Researcher: This nanobody covers a patch of short strand segments and neighbouring loops, rich in histidine and tyrosine, on 6-carboxy-5,6,7,8-tetrahydropterin synthase from an unclassified Elusimicrobiota bacterium.

The target sequence is MYEVIIEKSFSSAHFLRKYKGKDEPLHGHNWKVQVEFRGNALVQPEEYLVDFVEANEELAKIIAKIDYKNINEVPPFDKRNTSAENIARWICEEFGNTKIQPKPSRVTVWETDTGAARFIPDNA

The starting nanobody is DVQLQESGGGSVQAGGSLTLSCTASGLTISKFTMGWYRQAPGKERELIATIIPNGRAFYKDSVQGRFIITRDNTGDNTKSTVTLQMNRLKPEDTAVYYCNTFDSDIGLETWGQGTRVTVSS

Predicted complex (target, then binder):
Amino acid sequence: MYEVIIEKSFSSAHFLRKYKGKDEPLHGHNWKVQVEFRGNALVQPEEYLVDFVEANEELAKIIAKIDYKNINEVPPFDKRNTSAENIARWICEEFGNTKIQPKPSRVTVWETDTGAARFIPDNA
Amino acid sequence: DVQLQESGGGSVQAGGSLTLSCTASGLTISKFTMGWYRQAPGKERELIATIIPNGRAFYKDSVQGRFIITRDNTGDNTKSTVTLQMNRLKPEDTAVYYCNTFDSDIGLETWGQGTRVTVSS
Repeated sequence: MYEVIIEKSFSSAHFLRKYKGKDEPLHGHNWKVQVEFRGNALVQPEEYLVDFVEANEELAKIIAKIDYKNINEVPPFDKRNTSAENIARWICEEFGNTKIQPKPSRVTVWETDTGAARFIPDNA
Repeated sequence: DVQLQESGGGSVQAGGSLTLSCTASGLTISKFTMGWYRQAPGKERELIATIIPNGRAFYKDSVQGRFIITRDNTGDNTKSTVTLQMNRLKPEDTAVYYCNTFDSDIGLETWGQGTRVTVSS
């Protein structure tokens, strides 16, 4: 079993809606994202699980939708709360729309240096 | 525990510029998001500019390109000065401007007393 990890950081503002009954004020973090892939088969003839260049290009496109933005204004987050858990799930879903194979086995989002949330798709 | 001191309000004619300043002091103040809100007569207070700890700034669309928020941290992470440079001012920018800090670890906001900005046509 091979695992491959790619990582990207971004800086964006957000707020949690209905946090203890009240919307948080808008605030920001330096977020970090790790996307992990798992598999037993390597692509021939290069013998990689996933191409780092292609995977990083797709991750960069996904992150560009929310980087330097108020995430709460970017669909689907205009309706979905902007917890690190939901951001991780959204990134995983966005990879589902790419040509990258295999699909992510997990996505981890660090909101701060000391706190992260992880999404693990049921059929990974 | 956070102390805020605002300055720089006043009157200016349309097209002019003003600079607002907010000095915040407190333990680990450098880790807090800071921002400027404004409240026009009869309106709700609205966020117009936010600056996060690493110095990245976010603006409401109505001020994007005209206002610049910057931040300077000193005093071993216990003092931050946030500056709002307001350019090409319009009469609709007339409001009381409030500095704000937010400690996201404990969910605590702190507000300044406000500084009045008047833009005459």

Modeller: Every structure and every gain or loss here is computed, not measured. Numbering is sequential along each chain, without an antibody scheme. Each design is compared with the best so far, the parent sequence.

Researcher: What does N54G+G107N do to the nanobody?

Modeller: Predicted affinity increases. In CDR2, glycine gives up N54's hydrogen bonds to target S11 and N30, while in CDR3 the new N107 reaches target Y19. That added contact may outweigh the loss, though neither replacement is seen alone. This becomes the parent sequence.

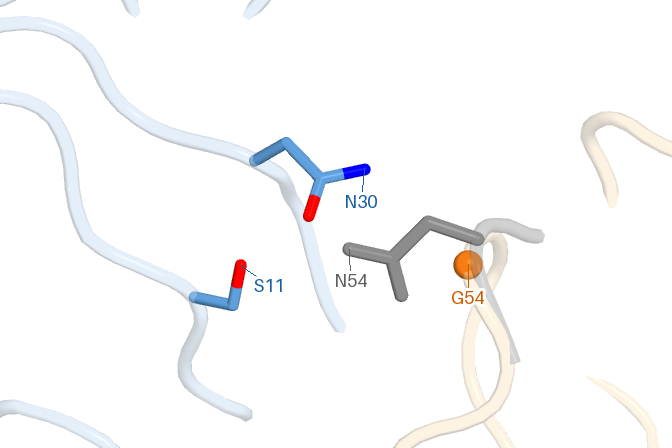
N54G beside target S11 and N30, with the old side chain gray, the new one orange and target residues blue. Each close-up shows one of several predicted models, with close polar atoms joined by dashes; the discussion ignores those that don't recur across predictions.

Researcher: And F58R+F102D?

Modeller: Predicted affinity decreases sharply. In the parent sequence, F58 of CDR2 lies against target S12, A13, Y68 and K69, and F102 of CDR3 against target P25 and H27. Charged groups are probably poor substitutes for these broad, nonpolar rings, but the design has no reliable pose to inspect.

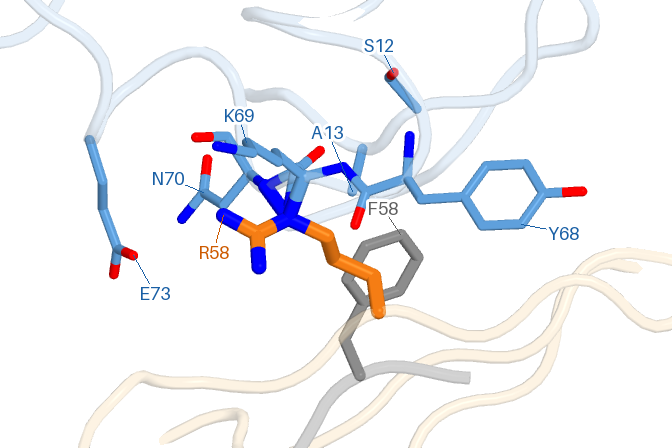
F58R with target S12, A13, Y68 and K69.

Researcher: What about T33L+N107W?

Modeller: The pair is predicted to be very damaging. T33, in CDR1, rests on target H27 and hydrogen-bonds to the backbone of target G28, a bond leucine's side chain cannot make. Tryptophan may also be too bulky beside target Y19, although the binding geometry is uncertain.

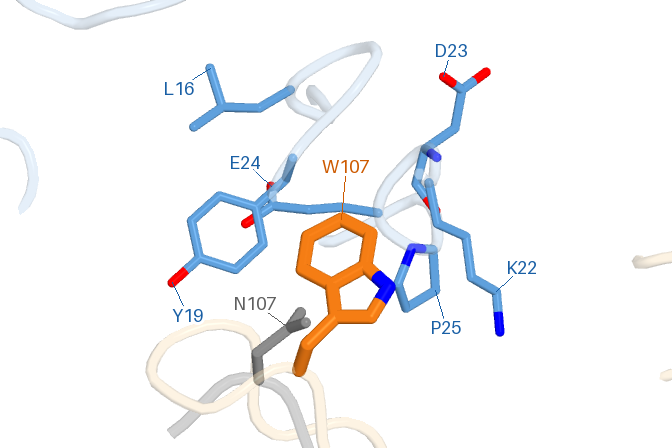
N107W near target Y19, K22 and E24, with the variant laid onto the earlier design's pose.

Researcher: How does F58V+S104A fare?

Modeller: There is a large decrease in predicted affinity, with no convincing placement. Valine stays hydrophobic but probably cannot span the surface that F58 covers. Alanine also removes the hydroxyl of S104, a CDR3 residue touching target H27, so either replacement could contribute.

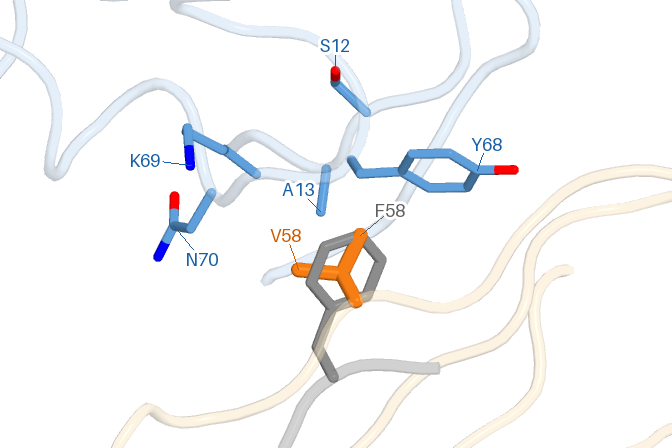
F58V with target S12, A13, Y68 and K69.

Researcher: And T33S+S104G+N107G?

Modeller: Predicted affinity decreases. All three trim side chains that meet the target, the first two at H27 and the last at Y19. Lost packing and a more flexible CDR3 are plausible causes, but the pose is unresolved.

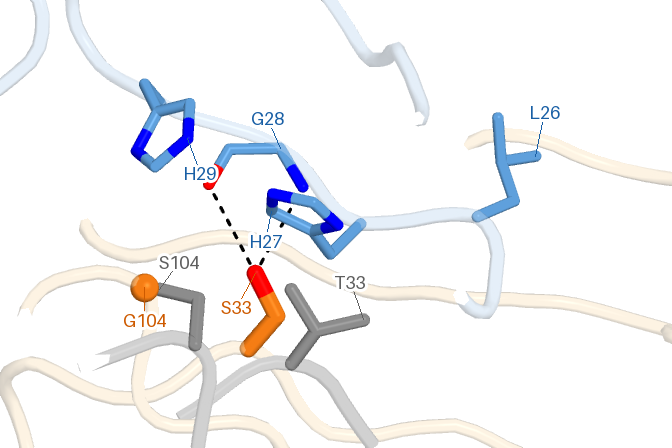
T33S+S104G beside target L26, H27, G28 and H29.

Researcher: What happens with T33Y+F102L?

Modeller: This is predicted to be severely damaging, and no dependable complex emerges. Tyrosine may crowd the spot where T33 meets the backbone of target G28, while leucine lacks the flat face that F102 presents to target P25 and H27.

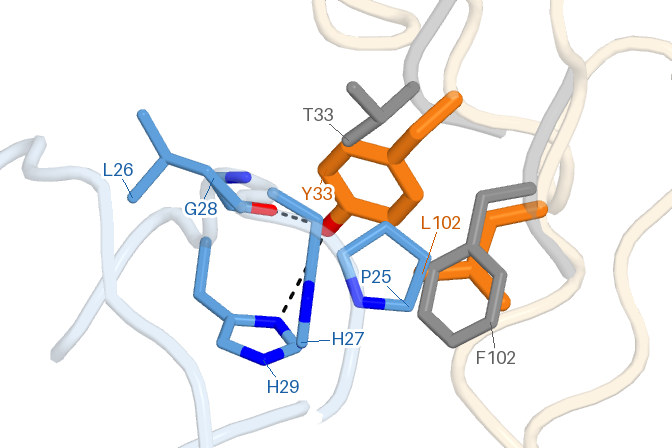
T33Y+F102L with target P25, H27 and G28.

Researcher: How about T33D+I52M+G54N?

Modeller: The combination is predicted to be advantageous. D33, compact and polar like threonine, keeps the contact with target H27 and the bond to target G28. In CDR2, flexible M52 retains isoleucine's contacts with target S11 and G28 and adds H29, while N54 restores the bonds to target S11 and N30. Target Y68 trades a hydrogen bond with binder R56 for one with the backbone of binder A57. The three replacements cannot be credited separately, and all carry forward.

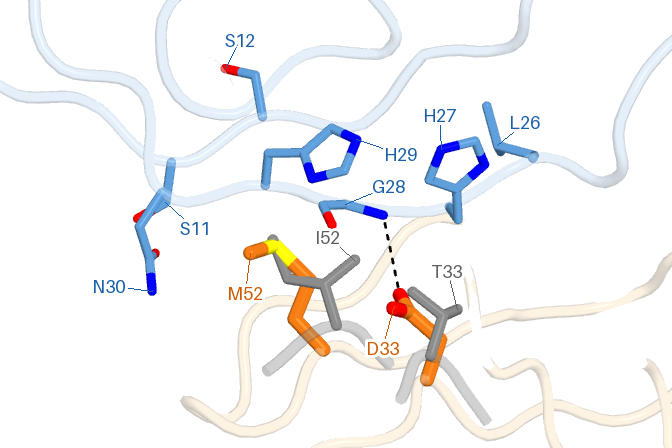
I52M+T33D with target S11, H27, G28 and H29.

Researcher: What does R56S+S104L+E109P give?

Modeller: A steep decrease in predicted affinity. R56 in CDR2 forms a salt bridge with target D67, bonds to the backbone of target S11 and leans on target Y68. Serine has neither its charge nor its reach. The other replacements alter CDR3 where it meets target H27 and P25, and without a trustworthy pose the cause stays open.

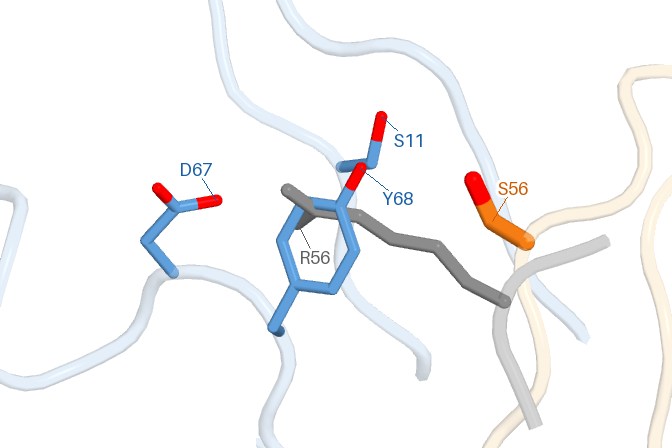
R56S with target S11, D67 and Y68.

Researcher: And D33S+M52F+S104P?

Modeller: Together they are predicted to be highly damaging. Serine may not reach the backbone of target G28 as D33 does, and a rigid ring may fit poorly where M52 lies along target S11, G28 and H29. The design cannot be placed with confidence, so proline's effect beside target H27 is unclear.

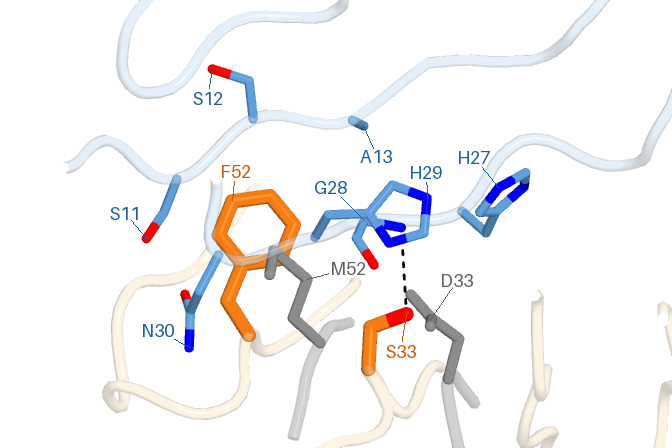
M52F+D33S with target S11, H27, G28 and H29.

Researcher: What about M34L+S104P?

Modeller: Predicted affinity increases, making this the parent sequence. P104 touches target H27 as serine does, and position 34 in CDR1 has no lasting target contact with either side chain. The contacts do not explain the gain, though proline may stiffen CDR3 or leucine may improve internal packing. The result suggests that proline alone does not account for the previous design's loss.

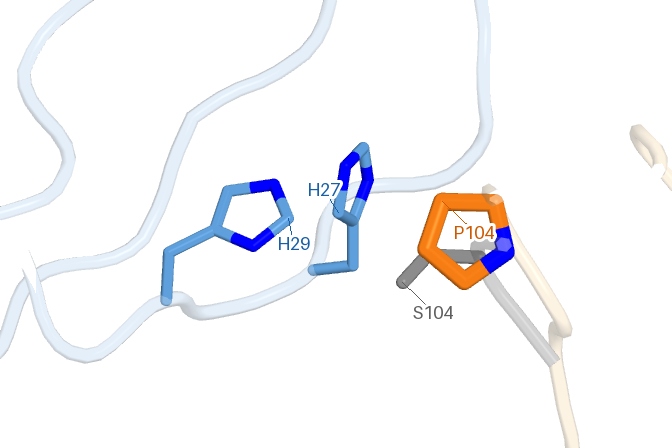
S104P beside target H27 and H29.

Researcher: How does A57P+P104G compare?

Modeller: Predicted affinity decreases greatly, and the binding mode is uncertain. The backbone of A57 hydrogen-bonds to target Y68, and proline, which restricts the backbone and lacks an amide hydrogen, could disrupt that. Glycine at 104 removes the ring lying against target H27 and may loosen the loop.

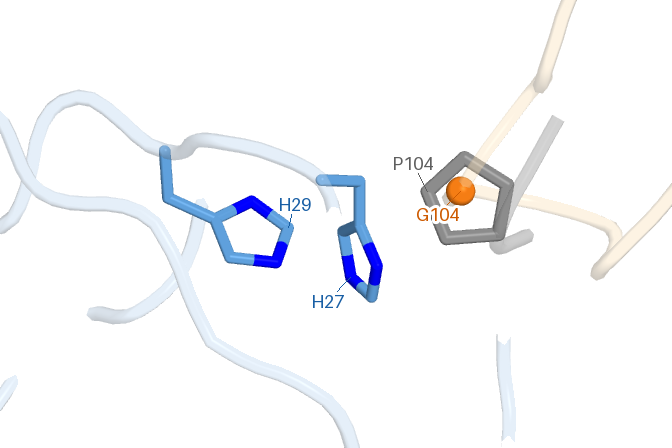
P104G beside target H27 and H29.

Researcher: And N54T+G55L+F102Y?

Modeller: These are predicted to be strongly damaging. Y102 keeps the contacts with target P25 and H27 and adds a hydrogen bond to E24, but CDR2 loses ground. T54 drops the bond to target S11 and only grazes N30, while L55 loses glycine's faint contact with target Y68. M52 also leaves target S11, and the bond to target Y68 passes from A57 back to R56. Disturbance of CDR2 may outweigh the added bond.

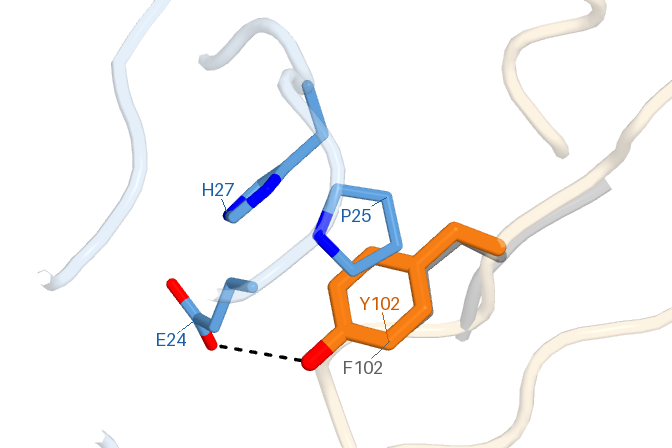
F102Y with target E24, P25 and H27.

Researcher: What happens with T50D+P104A+N107L?

Modeller: Predicted affinity decreases markedly. T50 in CDR2 just brushes target L26, a nonpolar neighbour that may not suit a charge. Alanine gives up proline's rigidity beside target H27, and leucine removes the polar amide beside target Y19. No firm pose distinguishes these explanations.

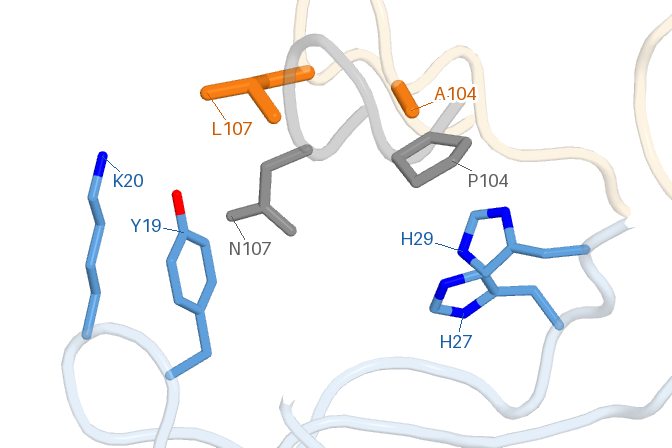
P104A+N107L near target Y19 and H27, with the variant laid onto the earlier design's pose.

Researcher: How about D33G+F102V+N107D?

Modeller: The set is predicted to be very damaging, leaving the nanobody's position unclear. Glycine and valine strip away much of the packing that D33 and F102 provide around target H27. Aspartate keeps asparagine's size beside target Y19, but its charge may be unwelcome near target E24.

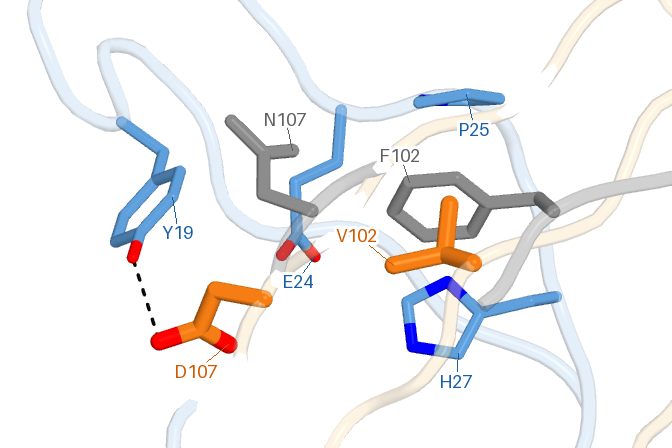
F102V+N107D with target Y19, E24, P25 and H27.

Researcher: And G55D+N107R?

Modeller: Predicted affinity decreases substantially. G55 makes only glancing contact with target Y68, so its role may be to let CDR2 turn tightly. Arginine may be too long for the place N107 occupies against target Y19. Both ideas are tentative, as no reliable pose results.

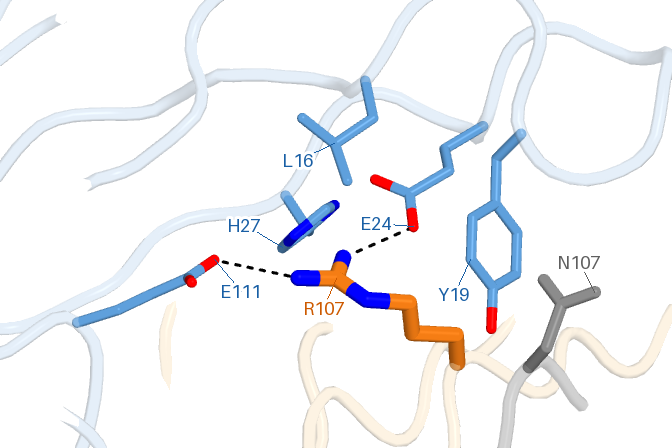
N107R near target L16, Y19 and E24.

Researcher: Which design is best overall?

Modeller: The one carrying T33D+M34L+I52M+S104P+G107N, with N54 back as it started. Its predicted affinity is far higher than the starting nanobody's, and its modelled interface is moderately confident.

Its sequence is DVQLQESGGGSVQAGGSLTLSCTASGLTISKFDLGWYRQAPGKERELIATIMPNGRAFYKDSVQGRFIITRDNTGDNTKSTVTLQMNRLKPEDTAVYYCNTFDPDINLETWGQGTRVTVSS

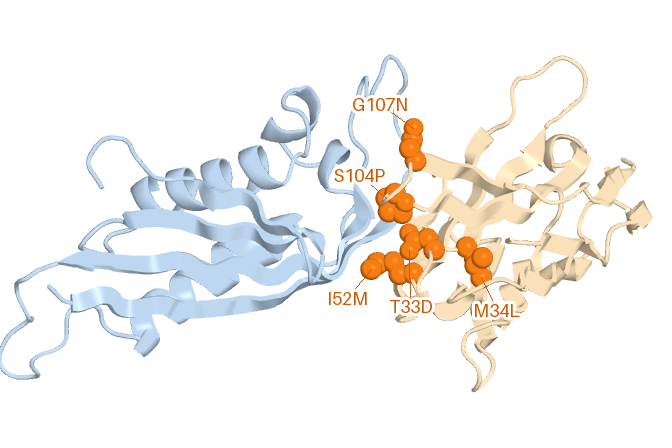
The whole final complex, with the target pale blue, the binder pale orange and side chains that differ from the start as orange spheres.

Researcher: So what does this target want from a binder?

Modeller: The predictions favor enclosing target H27 with a compact polar residue at binder position 33 that also bonds to target G28, phenylalanine at 102 and proline at 104. In CDR2 they favor flexible M52 along the target's G28 strand, N54 bonding to target S11, R56 pairing with target D67, an A57 backbone free to bond to target Y68, and aromatic F58 across target A13, Y68 and K69. At the edges, framework L47 covers target L26, a small neutral amide at 107 meets target Y19, and E109 rests on target P25.

They disfavor shrinking or charging the two phenylalanines, adding bulk at 33, putting large or charged groups at 107, placing glycine at 104, and replacing G55 or A57. Because every design combines replacements, these preferences are inferences, and none is established for a single position.